The target is a YCII-related domain-containing protein from Alphaproteobacteria: MLFAIARRDKPGMAEKRVELLGAHAEYQKGFMDRITFGGGLVADGTDVENFVYGPDGIREVTGNILILDVPNRADAEAFHANDPYTLGGIFELAIIEPFLQRVPPITSE

The starting binder is a 121-residue nanobody (VHH): EVQLVESGGGLVQPGGSLRLSCAASGFPMQYFSNSWVRQAPGKGLEWIGRITDEGSTDYNPSLKSLVTISRDNSKNTLYLQMNSLRAEDTATYYCATEFKYWWDSDSSDYWGQGTTVTVSS

The predicted pose of the binder on its target:
Amino acid sequence: MLFAIARRDKPGMAEKRVELLGAHAEYQKGFMDRITFGGGLVADGTDVENFVYGPDGIREVTGNILILDVPNRADAEAFHANDPYTLGGIFELAIIEPFLQRVPPITSE
Amino acid sequence: EVQLVESGGGLVQPGGSLRLSCAASGFPMQYFSNSWVRQAPGKGLEWIGRITDEGSTDYNPSLKSLVTISRDNSKNTLYLQMNSLRAEDTATYYCATEFKYWWDSDSSDYWGQGTTVTVSS
Repeated sequence: MLFAIARRDKPGMAEKRVELLGAHAEYQKGFMDRITFGGGLVADGTDVENFVYGPDGIREVTGNILILDVPNRADAEAFHANDPYTLGGIFELAIIEPFLQRVPPITSE
Repeated sequence: EVQLVESGGGLVQPGGSLRLSCAASGFPMQYFSNSWVRQAPGKGLEWIGRITDEGSTDYNPSLKSLVTISRDNSKNTLYLQMNSLRAEDTATYYCATEFKYWWDSDSSDYWGQGTTVTVSS
């Protein structure tokens, strides 16, 4: 079952994101086959075509959106709750809701 | 701020040993690949070896018997032990961290300022 997870940082979290990025990446690696779509939120005018995701680049990221395939809401909420970014107090807002994908159409296997 | 600061360089006699340190700040080294690279005066960069996030090491075959790389995660510090030093080992020694993530096809490398080792009789 797909869940949309959208998160926005508190103000001033750039250095905290850098500090926790390695732990966050390792955490989400355990879910990489269950994350069907994802990305970081950036300001208008960010050069997204030449973006390099590292200590300097992560300072420009202020939130994220991802689509997670898990059995139920409790699993989606646990995924968010156990994220090192969540434990580090980065987010001021988190939306976790079932996701009805329309575009692109889901391909039956 | 991400920083890598090498130390422990200096003058050493041929046949001697030296241990270099690279202290990291602003990020935990343990989640990344960490490398040592050197540059002799007037020469190109020469890769010495690396330690992975999993703790595995890999060395330049020509240096393998002379060097050992280790990392102390509790001190956030990378080490290079060098033995049986020769004049040709005179160089500036740099540590570097590769920031590569599973979601990203690109990586970025961060380098320290270097520490100078002079092997002279």

Numbering is sequential along each chain and follows no antibody scheme. The site is formed mainly by a helical stretch of the target from Glu15 to Lys29, the nearby Met32 and Ile35, and a loop running through Tyr53 and Gly54 to Pro55.

The binder's CDR1 sets Tyr31 and Phe32 against the helix, around target Gly22. CDR3 spans helix and loop with Phe99, Tyr101, Trp102, Trp103 and Asp104. From the framework, the backbone of Glu1 hydrogen-bonds to target Glu15, and Val2 rests on target Pro55. All structures and binding changes here are computational predictions, not experimental observations.

Each variant is made from the baseline, meaning the best design so far, and compared with it. Edited residues always belong to the binder.

## Variant 1: Tyr31 to Ala

With Tyr31 to Ala, predicted affinity trails the baseline's by a wide margin. The tyrosine lies across target Gly22, Ala23 and Glu26. Small residues leave a flat patch on a helix that a ring can cover, and a methyl group probably cannot do the same. The variant has no reliably modelled position on the target, so this is an inference from the old contacts.

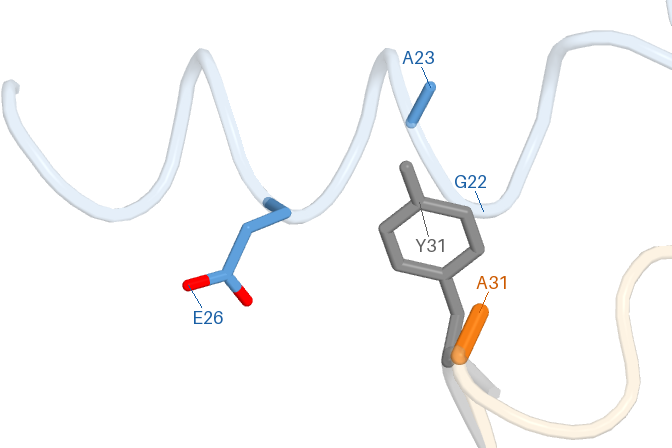
Tyr31 to Ala, laid onto the baseline's pose, with the old side chain in gray, the new one in orange and target Gly22, Ala23 and Glu26 in blue. Here and below, any dashes link polar atoms that lie close in one sampled model; only those that persist from model to model count as bonds in the text.

## Variant 2: Tyr101 to Phe

For Tyr101 to Phe, the computed change in binding is an increase. Phenylalanine sits against the same target residues as tyrosine: Leu21, Ala25 and Tyr53. The contacts alone therefore don't explain the gain. These surroundings are largely nonpolar, so losing the hydroxyl may save the cost of taking a polar group out of water. Phe101 is carried forward in the new baseline.

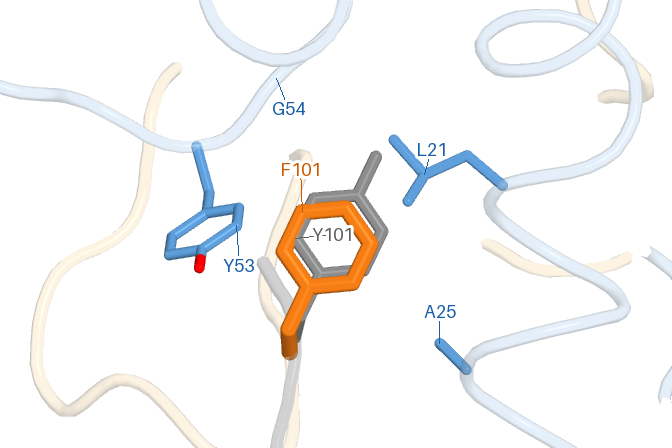
Tyr101 to Phe, with target Leu21, Ala25, Tyr53 and Gly54.

## Variant 3: Trp102 to Ser and Trp103 to Leu

Compared with the baseline, the binder carrying Trp102 to Ser and Trp103 to Leu shows a large predicted loss of affinity. Trp102 hydrogen-bonds to the backbone of target Ala25 and nestles among Gln28, Lys29, Met32 and Ile35. Trp103 meets target Leu21, Ala25 and Tyr53. The edits remove a broad aromatic surface, and no dependable bound structure emerges. Their separate costs can't be read from this variant.

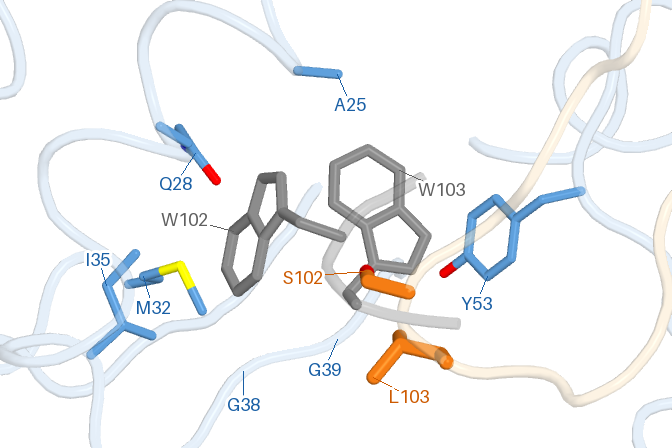
Trp102 to Ser and Trp103 to Leu, laid onto the baseline's pose, near target Ala25, Gln28, Met32, Ile35 and Tyr53.

## Variant 4: Tyr31 to Asp

Under Tyr31 to Asp, modelled affinity goes down sharply. Where the aspartate would sit is uncertain, but the ring over target Gly22 and Ala23 is gone. A negative charge near target Glu26 could add repulsion. Since neutral alanine also fares badly here, the missing ring is the simpler shared explanation.

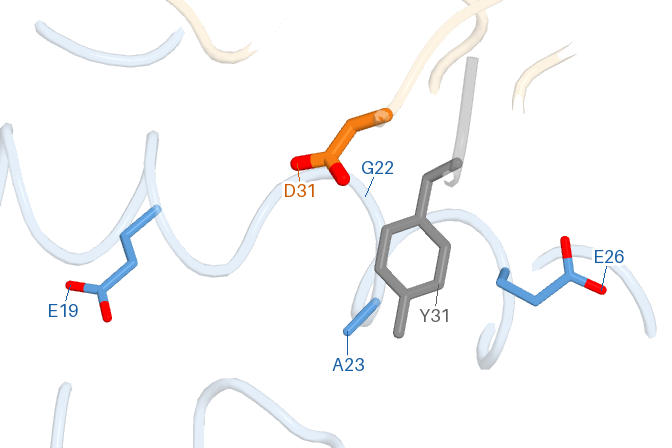
Tyr31 to Asp, with target Glu19, Gly22, Ala23 and Glu26.

## Variant 5: Gly26 to Phe and Phe101 to His

The prediction for Gly26 to Phe with Phe101 to His is that binding is far down. Binder Gly26 only grazes target Val18 and Glu19, whereas Phe101 is seated against target Leu21, Ala25 and Tyr53. Histidine may be too polar for that seat, and a bulky replacement for glycine may disturb CDR1. With paired edits and no trustworthy placement, neither idea can be singled out.

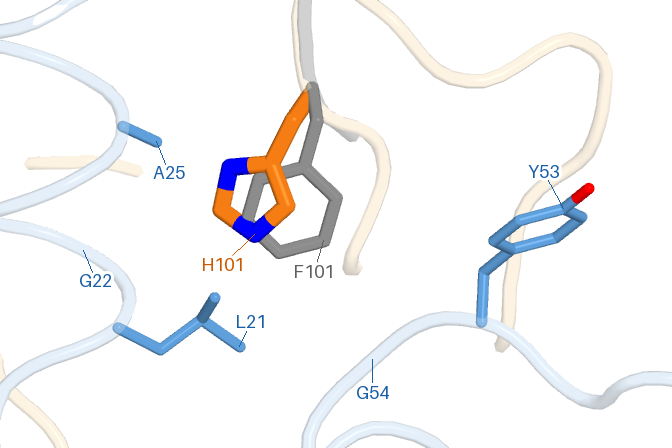
Phe101 to His, with target Leu21, Gly22, Ala25, Tyr53 and Gly54.

## Variant 6: Phe32 to Asn and Phe99 to Ile

The affinity expected from Phe32 to Asn with Phe99 to Ile falls far short of the baseline's. Phe32 covers target Gly22, and Phe99 leans on target Pro55. Aromatic faces commonly pair well with glycine's exposed backbone and proline's ring, and neither replacement offers such a face. Either edit could be responsible, and the new contacts are unresolved.

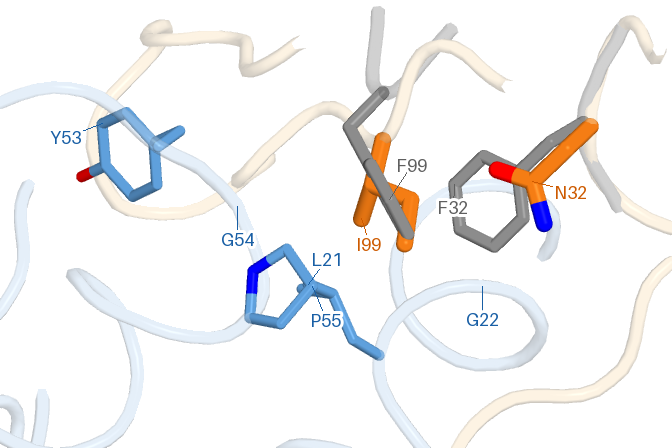
Phe32 to Asn and Phe99 to Ile, laid onto the baseline's pose, with target Leu21, Gly22, Tyr53, Gly54 and Pro55.

## Variant 7: Trp103 to Met

For Trp103 to Met, the computed result is a large decrease in binding. The tryptophan bridges the target's helix, at Leu21 and Ala25, and its loop, at Tyr53. The methionine variant finds no convincing fit. Methionine is nonpolar but thin and flexible, which suggests that this position needs breadth and rigidity as well as hydrophobicity.

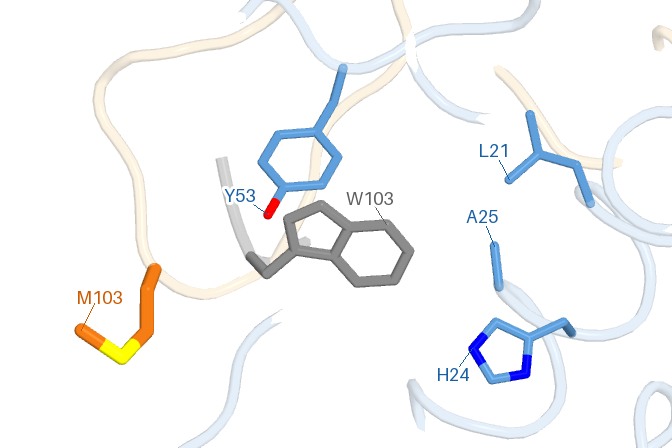
Trp103 to Met, with target Leu21, His24, Ala25 and Tyr53.

## Variant 8: Gly26 to Met and Tyr31 to Asn

Relative to the baseline, the binder with Gly26 to Met and Tyr31 to Asn is predicted to lose a great deal of affinity. Asn31 keeps the contact with target Gly22 but gives up Ala23 and Glu26. Met26 merely brushes target Glu15, Val18 and Glu19. Binder Glu1 also loses its hydrogen bond to target Glu15, and binder Pro28 comes away from target Glu19. The result fits a need for a ring at position 31, though the methionine may contribute.

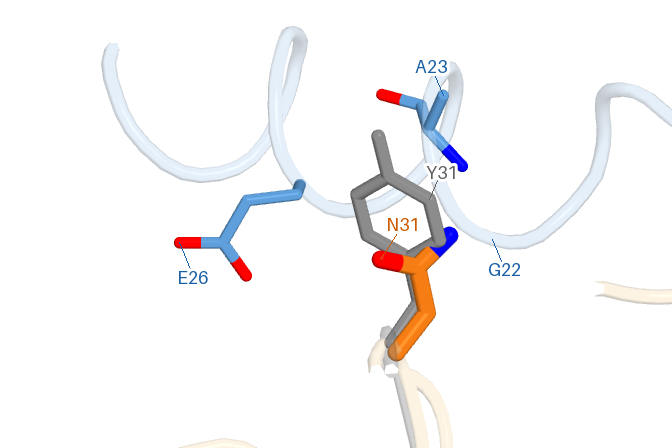
Tyr31 to Asn, with target Gly22, Ala23 and Glu26.

## Variant 9: Ser108 to Met

With Ser108 to Met, predicted affinity drops steeply. The serine, in CDR3, skims target Val52, Tyr53 and Gly54, while methionine makes firmer contact with Val52. The contacts don't account for the loss, a reminder that added hydrophobic contact need not make a better design.

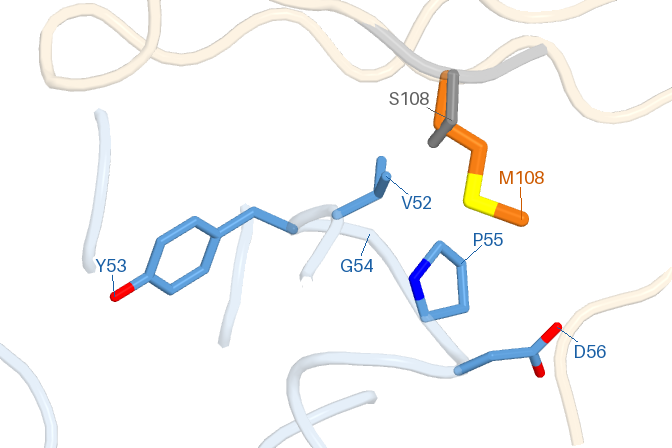
Ser108 to Met, with target Val52, Tyr53, Gly54, Pro55 and Asp56.

## Variant 10: Phe99 to Val

For Phe99 to Val, the computed call is that binding is far down. The edit removes the ring that meets target Pro55, and the variant cannot be placed with confidence. Valine is probably too short to replace that contact. Binder Phe32 is intact this time, so an edit at position 99 is enough by itself to set the design back.

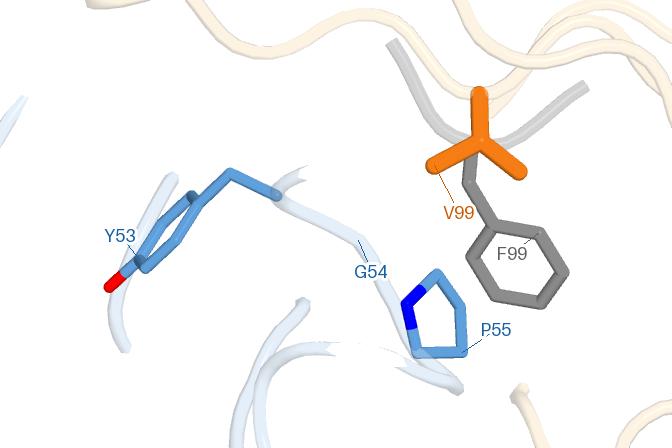
Phe99 to Val, with target Tyr53, Gly54 and Pro55.

## Variant 11: Pro28 to Gly and Asp106 to Arg

Predicted affinity with Pro28 to Gly and Asp106 to Arg exceeds that of the baseline. Asp106 has no consistent partner, whereas the longer arginine hydrogen-bonds to the backbone of target Phe51. A positive charge may also suit a loop that carries target Glu49. Meanwhile, Gly28 retains only a trace of proline's contact with target Glu19, and binder Trp103 no longer rests on target Leu21.

The new hydrogen bond is a tempting explanation, but glycine also gives CDR1 more freedom, and neither edit is tested alone. Both join Phe101 in the new baseline.

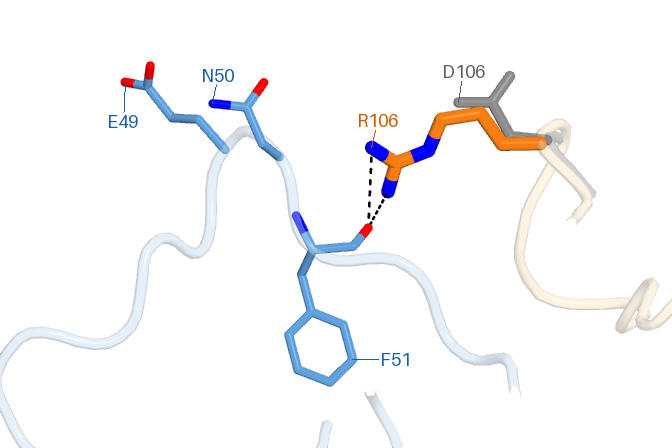
Asp106 to Arg, with target Glu49, Asn50 and Phe51.

## Variant 12: Trp102 to Asp

Trp102 to Asp gives a decrease in computed binding. The hydrogen bond to the backbone of target Ala25 disappears, along with the snug fit among Gln28, Lys29, Met32 and Ile35. Only a glancing contact with Lys29 remains.

Other binder residues pick up contacts: Trp103 meets target Met32, Asp104 hydrogen-bonds to the backbone of target Tyr53, and Arg106 lies against target Val52. These may cushion the loss without making up for the indole.

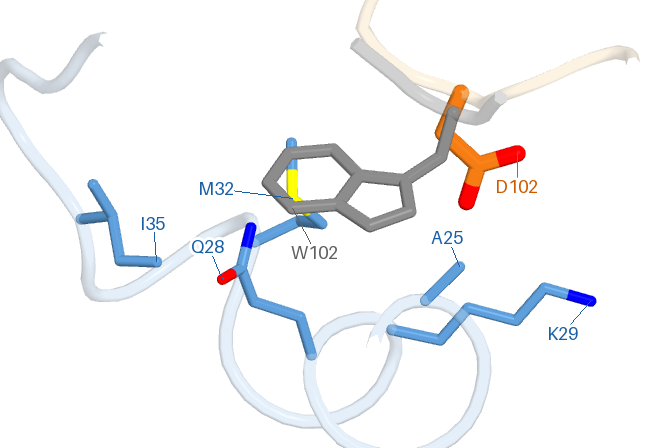
Trp102 to Asp, with target Ala25, Gln28, Lys29, Met32 and Ile35.

## Variant 13: Trp103 to Leu

Against the baseline, the binder carrying Trp103 to Leu shows a large loss of modelled affinity. Leucine contacts target Met32 in place of Ala25 and Tyr53. Binder Trp102 loses its hydrogen bond to target Ala25 and its contact with Ile35, and binder Phe99 leaves target Gly54.

There are gains too, as binder Arg106 hydrogen-bonds to the backbone of target Asn50, and binder Tyr110 meets target Pro55 and hydrogen-bonds to Asp56. They evidently don't compensate. Taken with the methionine result, this suggests that Trp103 both fills space and helps position its neighbours.

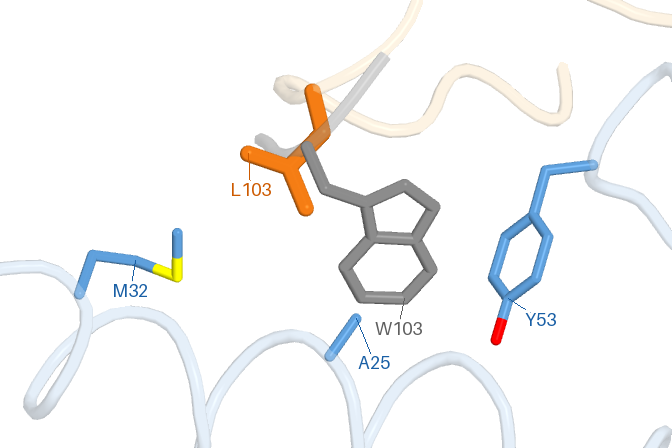
Trp103 to Leu, with target Ala25, Met32 and Tyr53.

## Variant 14: Trp103 to Leu and Arg106 to Ile

Under Trp103 to Leu and Arg106 to Ile, expected affinity falls a long way. The ring against target Ala25 and Tyr53 is removed, and isoleucine's side chain cannot make arginine's hydrogen bond to target Phe51. No clear binding arrangement is predicted. Leu103 is already very costly alone, so this says little about position 106.

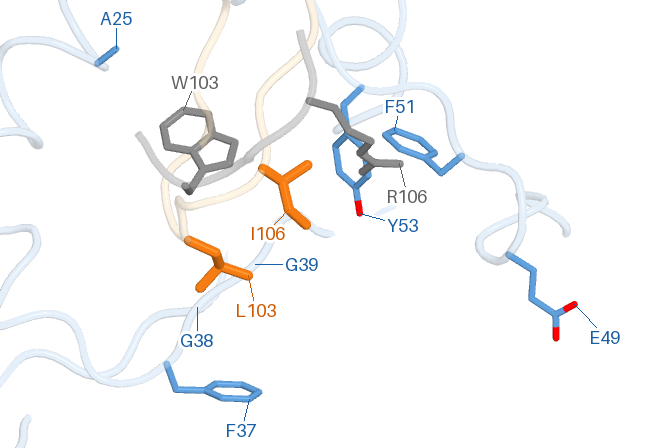
Trp103 to Leu and Arg106 to Ile, with target residues including Ala25, Glu49, Phe51 and Tyr53.

## Variant 15: Gly26 to Leu and Phe32 to Ile

The prediction for Gly26 to Leu with Phe32 to Ile puts binding far down. Leu26 turns glycine's faint touch on target Val18 and Glu19 into close contact, with a backbone-to-backbone hydrogen bond to Glu19. Binder Trp103 regains target Leu21, and binder Tyr110 reaches target Pro55 and hydrogen-bonds to the backbone of Asp56.

Ile32, however, has no stable target contact, where phenylalanine covers target Gly22. Losing that ring may outweigh the gains, or replacing glycine may strain CDR1. The variant can't distinguish the two.

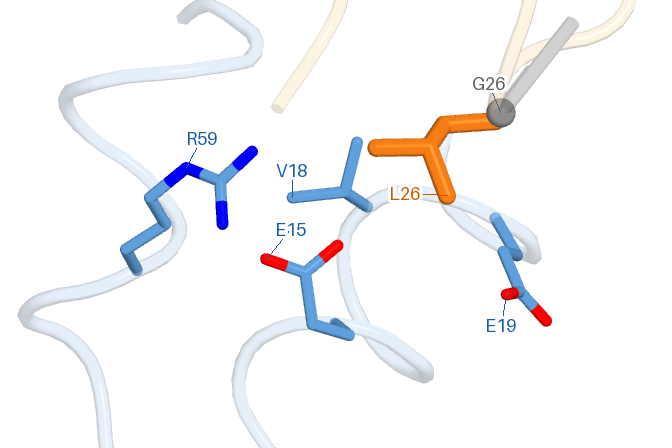
Gly26 to Leu, with target Glu15, Val18, Glu19 and Arg59.

## Variant 16: Ser105 to Pro

With Ser105 to Pro, predicted affinity about equals the baseline's. Neither residue makes lasting contact with the target, although binder Trp102 loses touch with target Ile35. CDR3 seems to tolerate proline's restricted backbone here without benefiting from it, and the edit is not carried forward.

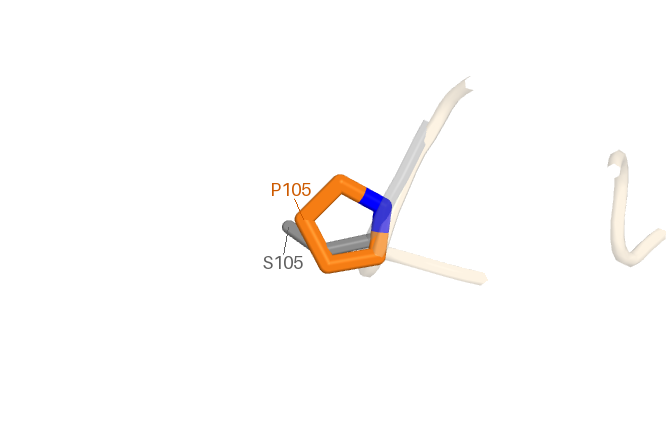
Ser105 to Pro, with no target residue close enough to be drawn.

## The final design and what the target wants

The best design overall is variant 11, which carries Pro28 to Gly, Tyr101 to Phe and Asp106 to Arg. It is predicted to bind far better than the start, with moderate confidence in the modelled interface.

Its sequence is: EVQLVESGGGLVQPGGSLRLSCAASGFGMQYFSNSWVRQAPGKGLEWIGRITDEGSTDYNPSLKSLVTISRDNSKNTLYLQMNSLRAEDTATYYCATEFKFWWDSRSSDYWGQGTTVTVSS

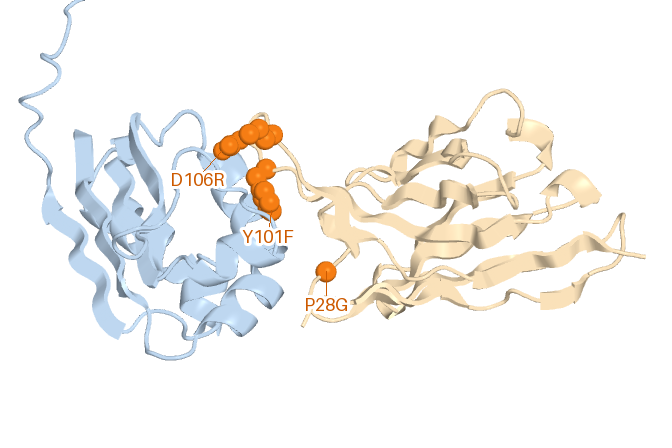
The whole final complex, with the target in pale blue, the binder in pale orange and the side chains that differ from the start as orange spheres.

The predictions favor a binder that lays aromatic side chains across the target's helix and the adjoining loop. In CDR3, that means Phe99 on target Gly54 and Pro55, and phenylalanine in preference to tyrosine at 101, against target Leu21, Ala25 and Tyr53. Trp102 supplies a hydrogen bond to the backbone of target Ala25 and a broad surface for Gln28, Lys29, Met32 and Ile35, while Trp103 spans target Ala25 and Tyr53.

In CDR1, the predictions favor Tyr31 over the flat patch at target Gly22 and Ala23. Binder Phe32 and Gly26 also look worth keeping, though they are only ever edited alongside something else. At the edges, Arg106, which reaches the backbone of target Phe51, is favored in combination with Gly28.

On these predictions, the edits to avoid are small or acidic residues at binder position 31, short branched ones at 99, aspartate at 102, leucine or methionine at 103, and methionine at 108. Extra contacts at the rim are a poor trade for the rings at the centre.